Q: The target is a response regulator from the Telluria group: METKSPWIAVVDDDAAICRALVRLLRSAGLSARAFPGGAAFLQAISEQHPCCVILDVHMPELTGLDVQARLATLAPEMGVILISGHPKPQEQFRALHQLPLAYLQKPVNDQLLLDAIAQVYPQGLLS

The starting binder is a nanobody: QVQLVETGGGSVQAGDSLTLSCAASERTLRFYSIGWYRQVPGKEREPVAALYIVNDLENYADSVEGRFTISRDNAKNTMYLRMSSLKPEDTAVYYCAAWAARPGGRPKLYWGQGTQVTVSS

Computed backbone of the complex, before any changes:
């Protein structure tokens, strides 16, 4: 309960996407951190959970769907937003089992992303 | 706390079409992502189709892709599943579902009572 500000994680192996999304989130007044892959993200959250994670589906080693499935057990309270450059029906269907907040196609629309985050971000963060 | 009621189930022959409807209580459906699930006796309930609230992106199981269409009409507070080219393998109890995120919480999933669809050869 002593954790102060909620924050958003961005998990994508493309550093340019991480930078762009973190800039967008910060320009909207949100606290954000980027991670280059699922393993780094899962290790980091053992200390403190973000309220929401923006999670790339296609990543080496652990896919976004693999991370999502792990989060359903490890941190079920965390909102998940999936992003994909090439959405495939089978992957979208698998993601649905864990009830993500949204499944967005890259390039990610700024307003759709912010709208999805607004569903879970604690009280009036958008000013 | 949304209540969901399915209608439109029934018996049809292979190749026929059928449309399921799901009415939601009050004017609440527009605040939810929506989906249809189905269950064959002895098997787990499985998702068939979904629309996410944010971008209305349609998602379908491989077995129904190209044959089924999910939609919603927020003015009527109703979701639909249009099923065409029905096969005996589509025989199941169909459930509508709705879910929404909660601040800092796991999405809550609401179910309808189910409606039977039977497809004969």
């Amino acid at each position: 309960m002593e954790t102060k500000s909620p924050w958003i994680a961005v998990v994508d192996d493309d550093a340019a996407i991480c930078r762009a999304l973190v800039r967008l989130l910060r320009s909207a007044g949100l606290s954000a951190r980027a991670f280059p892959g699922g393993a780094a993200f899962l290790q980091a959250i053992s200390e403190q959970h973000p309220c929401c994670v923006i999670l790339d589906v296609h990543m080496p080693e652990l896919t976004g769907l693999d991370v999502q499935a792990r989060l359903a057990t490890l941190a079920p309270e965390m909102g998940v937003i999936l992003i994909s450059g090439h959405p495939k029906p089978q992957e979208q269907f698998r993601a649905l089992h864990q009830l993500p907040l949204a499944y967005l196609q890259k390039p990610v629309n700024d307003q759709l992303l912010l709208d999805a985050i607004a569903q879970v971000y604690p009280q009036g963060l958008l000013s | 706390q949304v209540q969901l009621v399915e209608t439109g189930g029934g018996s049809v022959q292979a190749g026929d079409s059928l449309t399921l409807s799901c009415a939601a209580s009050e004017r609440t459906l527009r605040f939810y992502s929506i989906g249809w699930y189905r269950q064959v006796p002895g098997k787990e309930r499985e998702p068939v189709a979904a629309l996410y609230i944010v971008n209305d992106l349609e998602n379908y199981a491989d077995s129904v892709e190209g044959r089924f269409t999910i939609s919603r009409d927020n003015a009527k507070n109703t979701m639909y599943l249009r099923m065409s080219s029905l096969k005996p393998e589509d025989t199941a109890v169909y459930y509508c579902a709705a879910w929404a995120a909660r601040p800092g919480g796991r999405p809550k999933l609401y179910w309808g009572q189910g409606t039977q669809v039977t497809v004969s050869s």

How does it sit?

A: Numbered sequentially, not by an antibody scheme, its framework and CDR2 cover target Phe93, Leu96 and Tyr103, while CDR3 meets target Leu99, Leu101 and Gln119. All structures and effects here are computed, not measured.

Q: What comes of leucine 57 to asparagine in CDR2, with glycine 104 to glutamate in CDR3?

A: Predicted binding is about unchanged, so the start remains the template, the best design so far. Binder Leu57 rests against target Tyr103, which asparagine only grazes, and the glutamate finds no lasting partner.

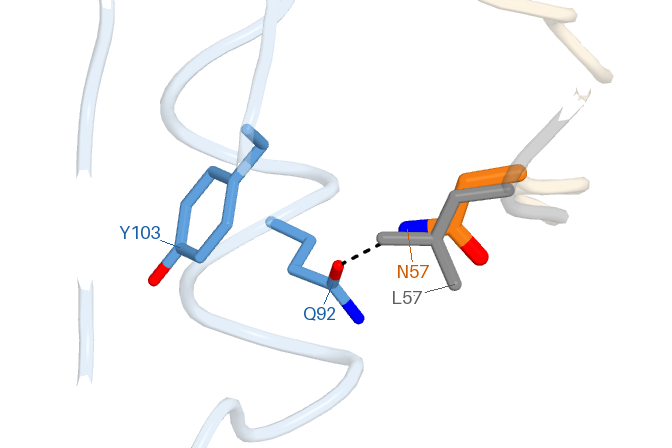
Leucine 57 to asparagine, old side chain gray and new orange, with target Gln92 and Tyr103 in blue. In every panel, a dashed line is a polar contact in that particular model; the text follows the consensus of the predictions, so the two can differ.

Q: And tyrosine 52 to arginine in CDR2, with alanine 101 to valine in CDR3?

A: Predicted affinity is lower. The tyrosine lies against target Leu96, Pro100 and Tyr103, the alanine against target Leu101 and Gln119. The new design cannot be placed reliably; either charge or crowding might disturb this largely nonpolar patch.

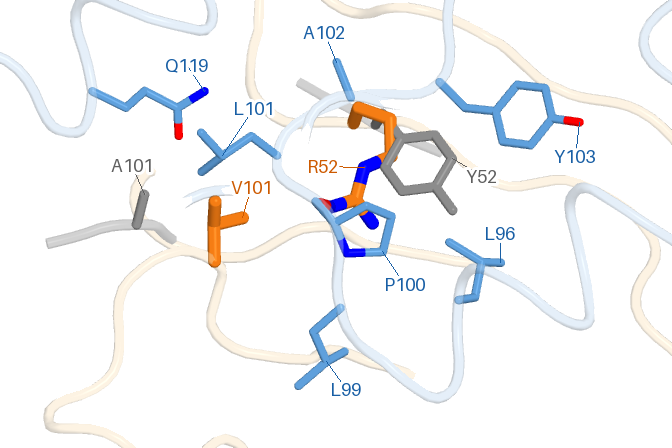
Tyrosine 52 to arginine and alanine 101 to valine, with target Leu96, Leu101 and Tyr103.

Q: What about isoleucine 53 to asparagine in CDR2?

A: The predicted effect is positive, and this becomes the template. Isoleucine brushes target Gln119, and asparagine brushes Leu101 too, but such faint contacts don't explain the gain.

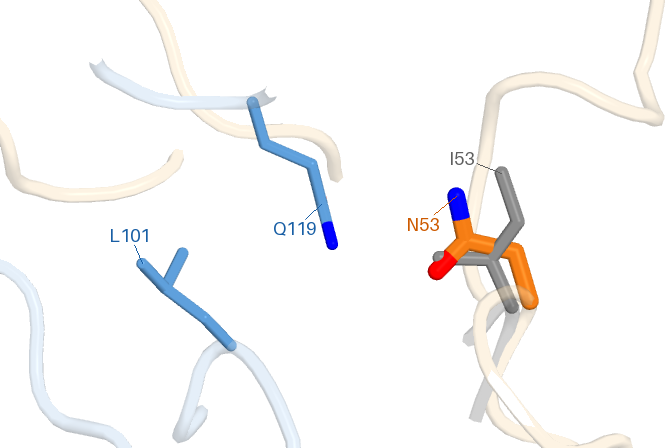
Isoleucine 53 to asparagine, with target Leu101 and Gln119.

Q: How does tyrosine 32 to lysine in CDR1 fare?

A: Predicted binding is much stronger, so lysine stays. The tyrosine has no stable contact, whereas lysine lies along target Gln119. The nanobody shifts, and its Ser33 and Tyr37 hydrogen-bond to the backbone of target Pro100 and Leu96, respectively. The slimmer, flexible side chain may permit this seating.

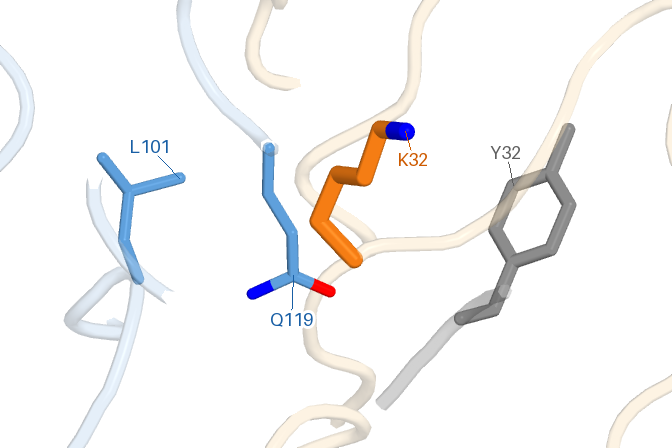
Tyrosine 32 to lysine, with target Leu101 and Gln119.

Q: And lysine 32 to serine, with leucine 109 to valine in CDR3?

A: Computed binding goes down sharply. Valine meets target Leu99 more fully than leucine does, but serine loses target Gln119, and as the binder moves, its Ser33 loses the bond to target Pro100. Removing lysine is the likelier cause, though it isn't isolated.

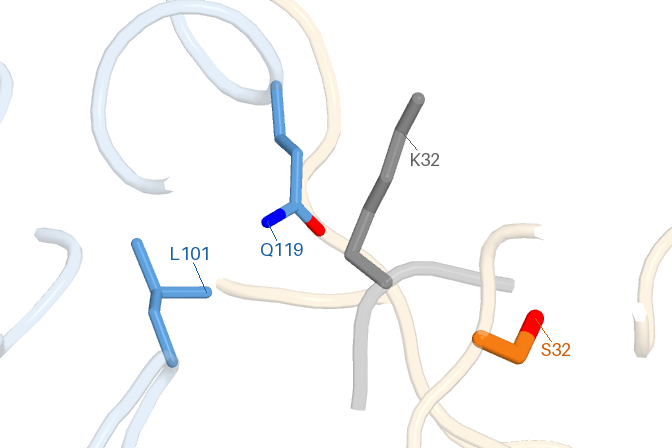
Lysine 32 to serine, with target Leu101 and Gln119.

Q: What of asparagine 59 to glycine in CDR2, with arginine 106 to asparagine in CDR3?

A: The pair is predicted to diminish binding. Binder Asn59 hydrogen-bonds to target Gln92 and leans on Leu96; glycine, lacking a side chain, only skims that leucine. Binder position 106 grazes target Val120 either way, so the glycine probably matters more.

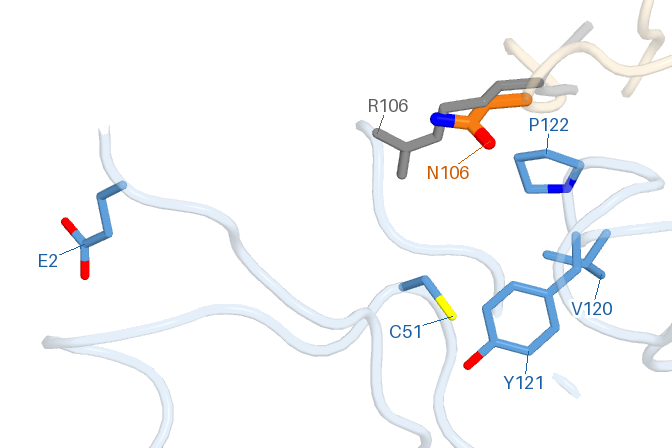
Arginine 106 to asparagine, with target Cys51, Val120, Tyr121 and Pro122.

Q: How about arginine 102 to leucine and proline 107 to alanine, both in CDR3?

A: Predicted affinity is higher, and both enter the template. The proline sits against target Val120, while alanine forms a backbone-to-backbone hydrogen bond with target Gln119. Alanine has the amide hydrogen that proline lacks, which may explain it. Binder position 102 shows no persistent contact in this comparison, though it could act indirectly.

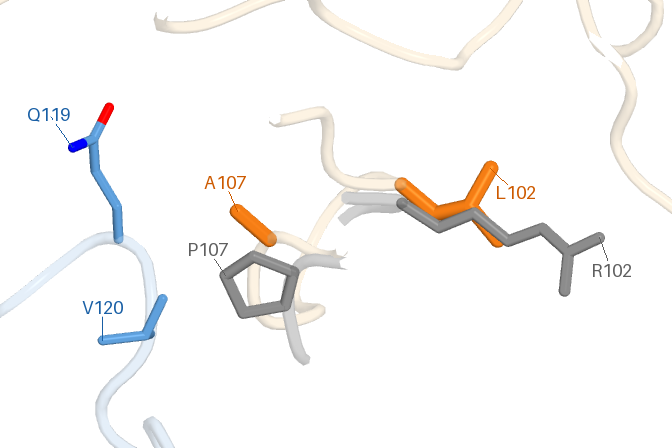
Proline 107 to alanine and arginine 102 to leucine, with target Gln119 and Val120.

Q: And isoleucine 34 to valine in CDR1, with lysine 108 to arginine in CDR3?

A: The predicted effect is neutral, and neither is kept. Both substitutions are conservative and peripheral: either residue at binder position 34 skims target Leu99, and arginine adds just a brush with target Glu77.

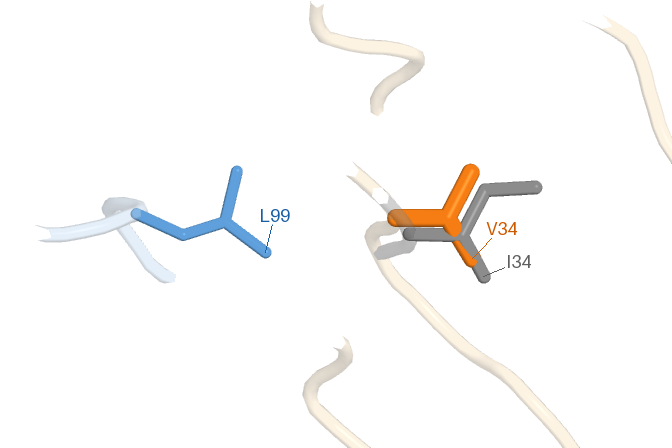
Isoleucine 34 to valine, with target Leu99.

Q: What happens with serine 33 to alanine in CDR1, plus asparagine 53 to isoleucine?

A: Predicted binding is far weaker. In this template the serine hydrogen-bonds to target Leu101's backbone and the asparagine to target Gln119. Both bonds vanish, the nanobody shifts, and its Tyr37 loses bonds to the backbone of target Leu96 and Leu99. Either substitution could be responsible.

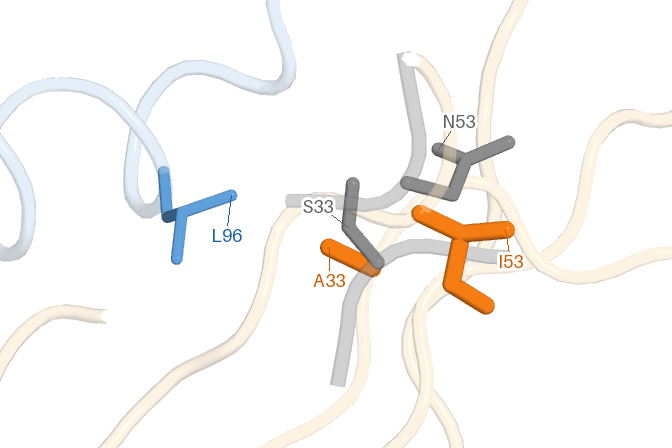
Serine 33 to alanine and asparagine 53 to isoleucine, with target Leu96 and the old binder overlaid on the new pose.

Q: And asparagine 53 to isoleucine with lysine 108 to arginine?

A: Computed binding goes up, and both carry forward. Isoleucine gives up the bond to target Gln119, and neither new residue holds a contact. However, binder Lys32 moves from target Gln119 onto Leu101 and bonds to the backbone of helix residues Asp115 and Ala116, so the gain may be indirect. This also suggests that losing the serine drives the previous drop.

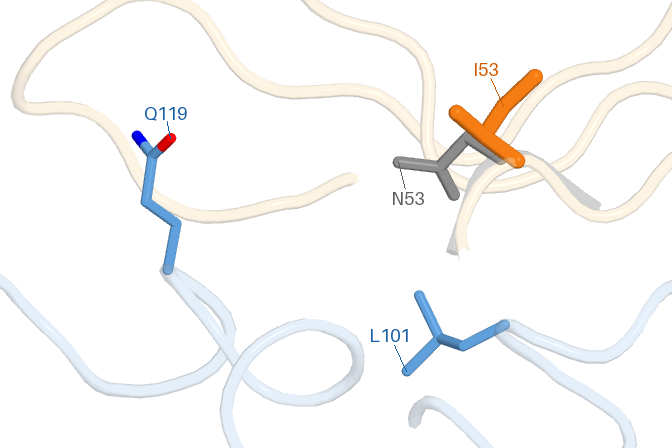
Asparagine 53 to isoleucine, with target Leu101 and Gln119.

Q: What does glycine 104 to arginine do in CDR3?

A: Predicted affinity holds level, and the template stands. Like glycine, arginine only grazes target Gln119 and Gln123. A new bond from binder Pro103's backbone to target Gln119 brings no evident benefit.

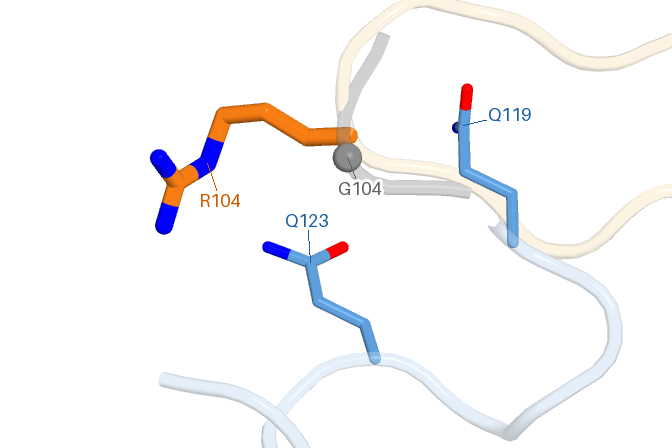
Glycine 104 to arginine, with target Gln119 and Gln123.

Q: And serine 33 to lysine?

A: The predicted effect is strongly negative. Serine nestles against target Leu99 and Leu101 and bonds to Pro100's backbone. With lysine, no dependable placement emerges; a long, charged side chain probably cannot fit there.

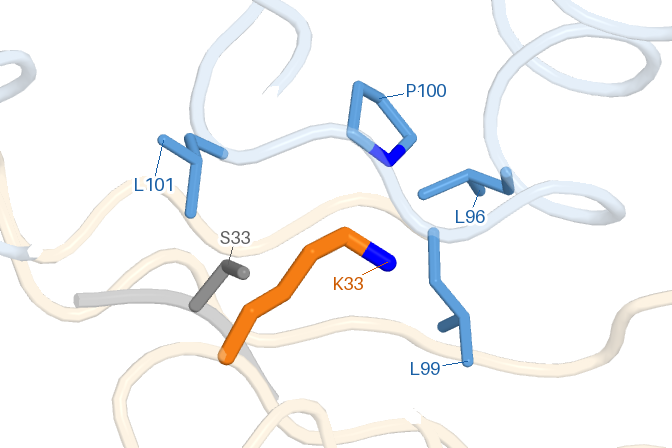
Serine 33 to lysine, with target Leu96, Leu99, Pro100 and Leu101.

Q: How about asparagine 55 to aspartate in CDR2, with alanine 107 to valine?

A: Computed binding hardly moves, so neither is adopted. Aspartate, lacking asparagine's side-chain donor, loses the bond to target Tyr103's backbone. Valine preserves the backbone bond to target Gln119 and adds packing there and on Val120, perhaps offsetting the loss.

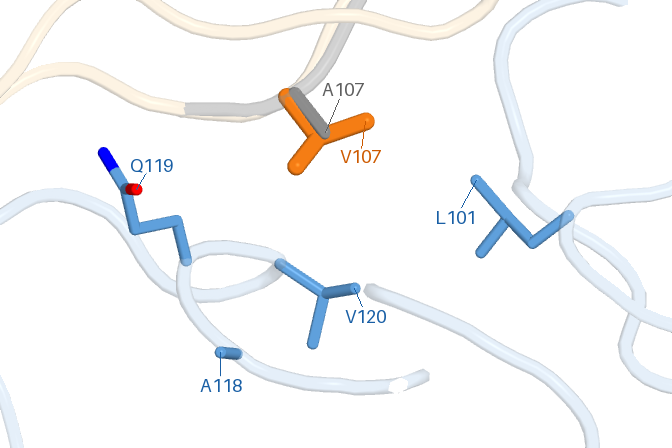
Alanine 107 to valine, with target Leu101, Ala118, Gln119 and Val120.

Q: And alanine 97 to serine in CDR3?

A: Predicted binding is essentially the same, leaving the template alone. Both small side chains scarcely reach target Leu99, and the hydroxyl gains no target partner.

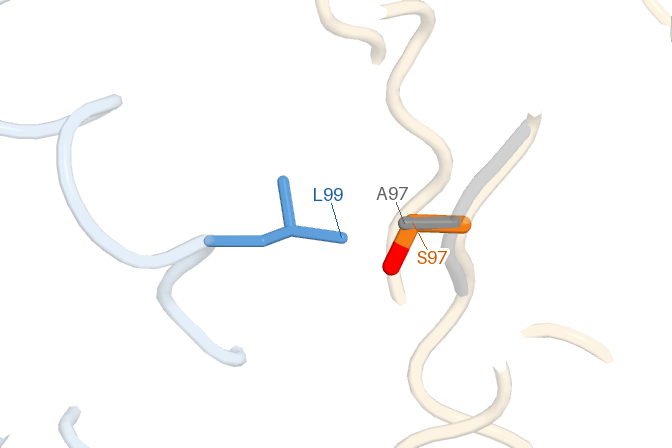
Alanine 97 to serine, with target Leu99.

Q: What about asparagine 55 to lysine, with alanine 98 to tyrosine in CDR3?

A: This design is predicted to diminish binding greatly. The new lysine loses the bond to target Tyr103, while tyrosine, like alanine, merely brushes target Leu99. The binder shifts, and its Lys32 lets go of target Leu101, Asp115 and Ala116. Either larger side chain might force that movement.

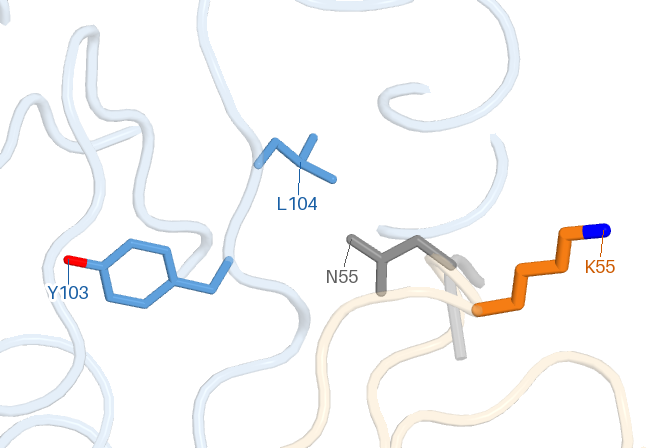
Asparagine 55 to lysine, with target Tyr103 and Leu104.

Q: Which design is best overall?

A: It combines tyrosine 32 to lysine, arginine 102 to leucine, proline 107 to alanine and lysine 108 to arginine, with Ile53 restored. Its interface is confidently modelled, and predicted binding is far stronger than at the start: QVQLVETGGGSVQAGDSLTLSCAASERTLRFKSIGWYRQVPGKEREPVAALYIVNDLENYADSVEGRFTISRDNAKNTMYLRMSSLKPEDTAVYYCAAWAALPGGRARLYWGQGTQVTVSS

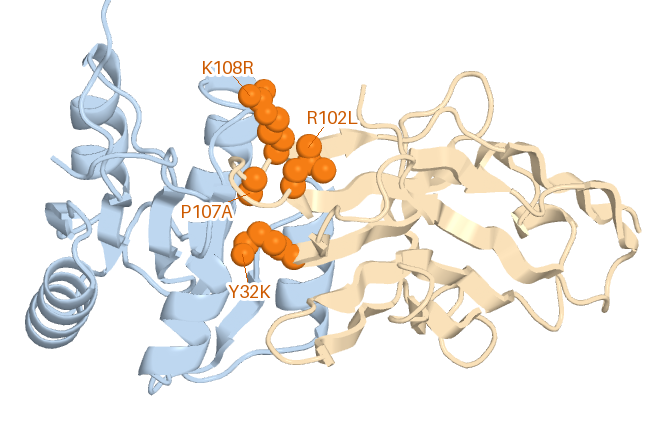
The final complex, target pale blue and binder pale orange, with side chains that differ from the start as orange spheres.

Q: What does this target want from a binder?

A: The predictions favor hydrogen bonds to its backbone, surrounded by nonpolar packing. On the binder, that means lysine at 32 to reach the helix near target Asp115, a small hydroxyl at 33, and a backbone at 107 free to bond with target Gln119, as with alanine or valine. Aromatic binder residues Tyr52 and Trp99 cover the target from Leu99 to Tyr103, while binder Tyr37, Asn55 and Asn59 add hydrogen bonds.

They disfavor lysine at binder position 33. On evidence from paired substitutions only, they also argue against serine at 32, alanine at 33, arginine at 52, lysine at 55, glycine at 59 and proline at 107.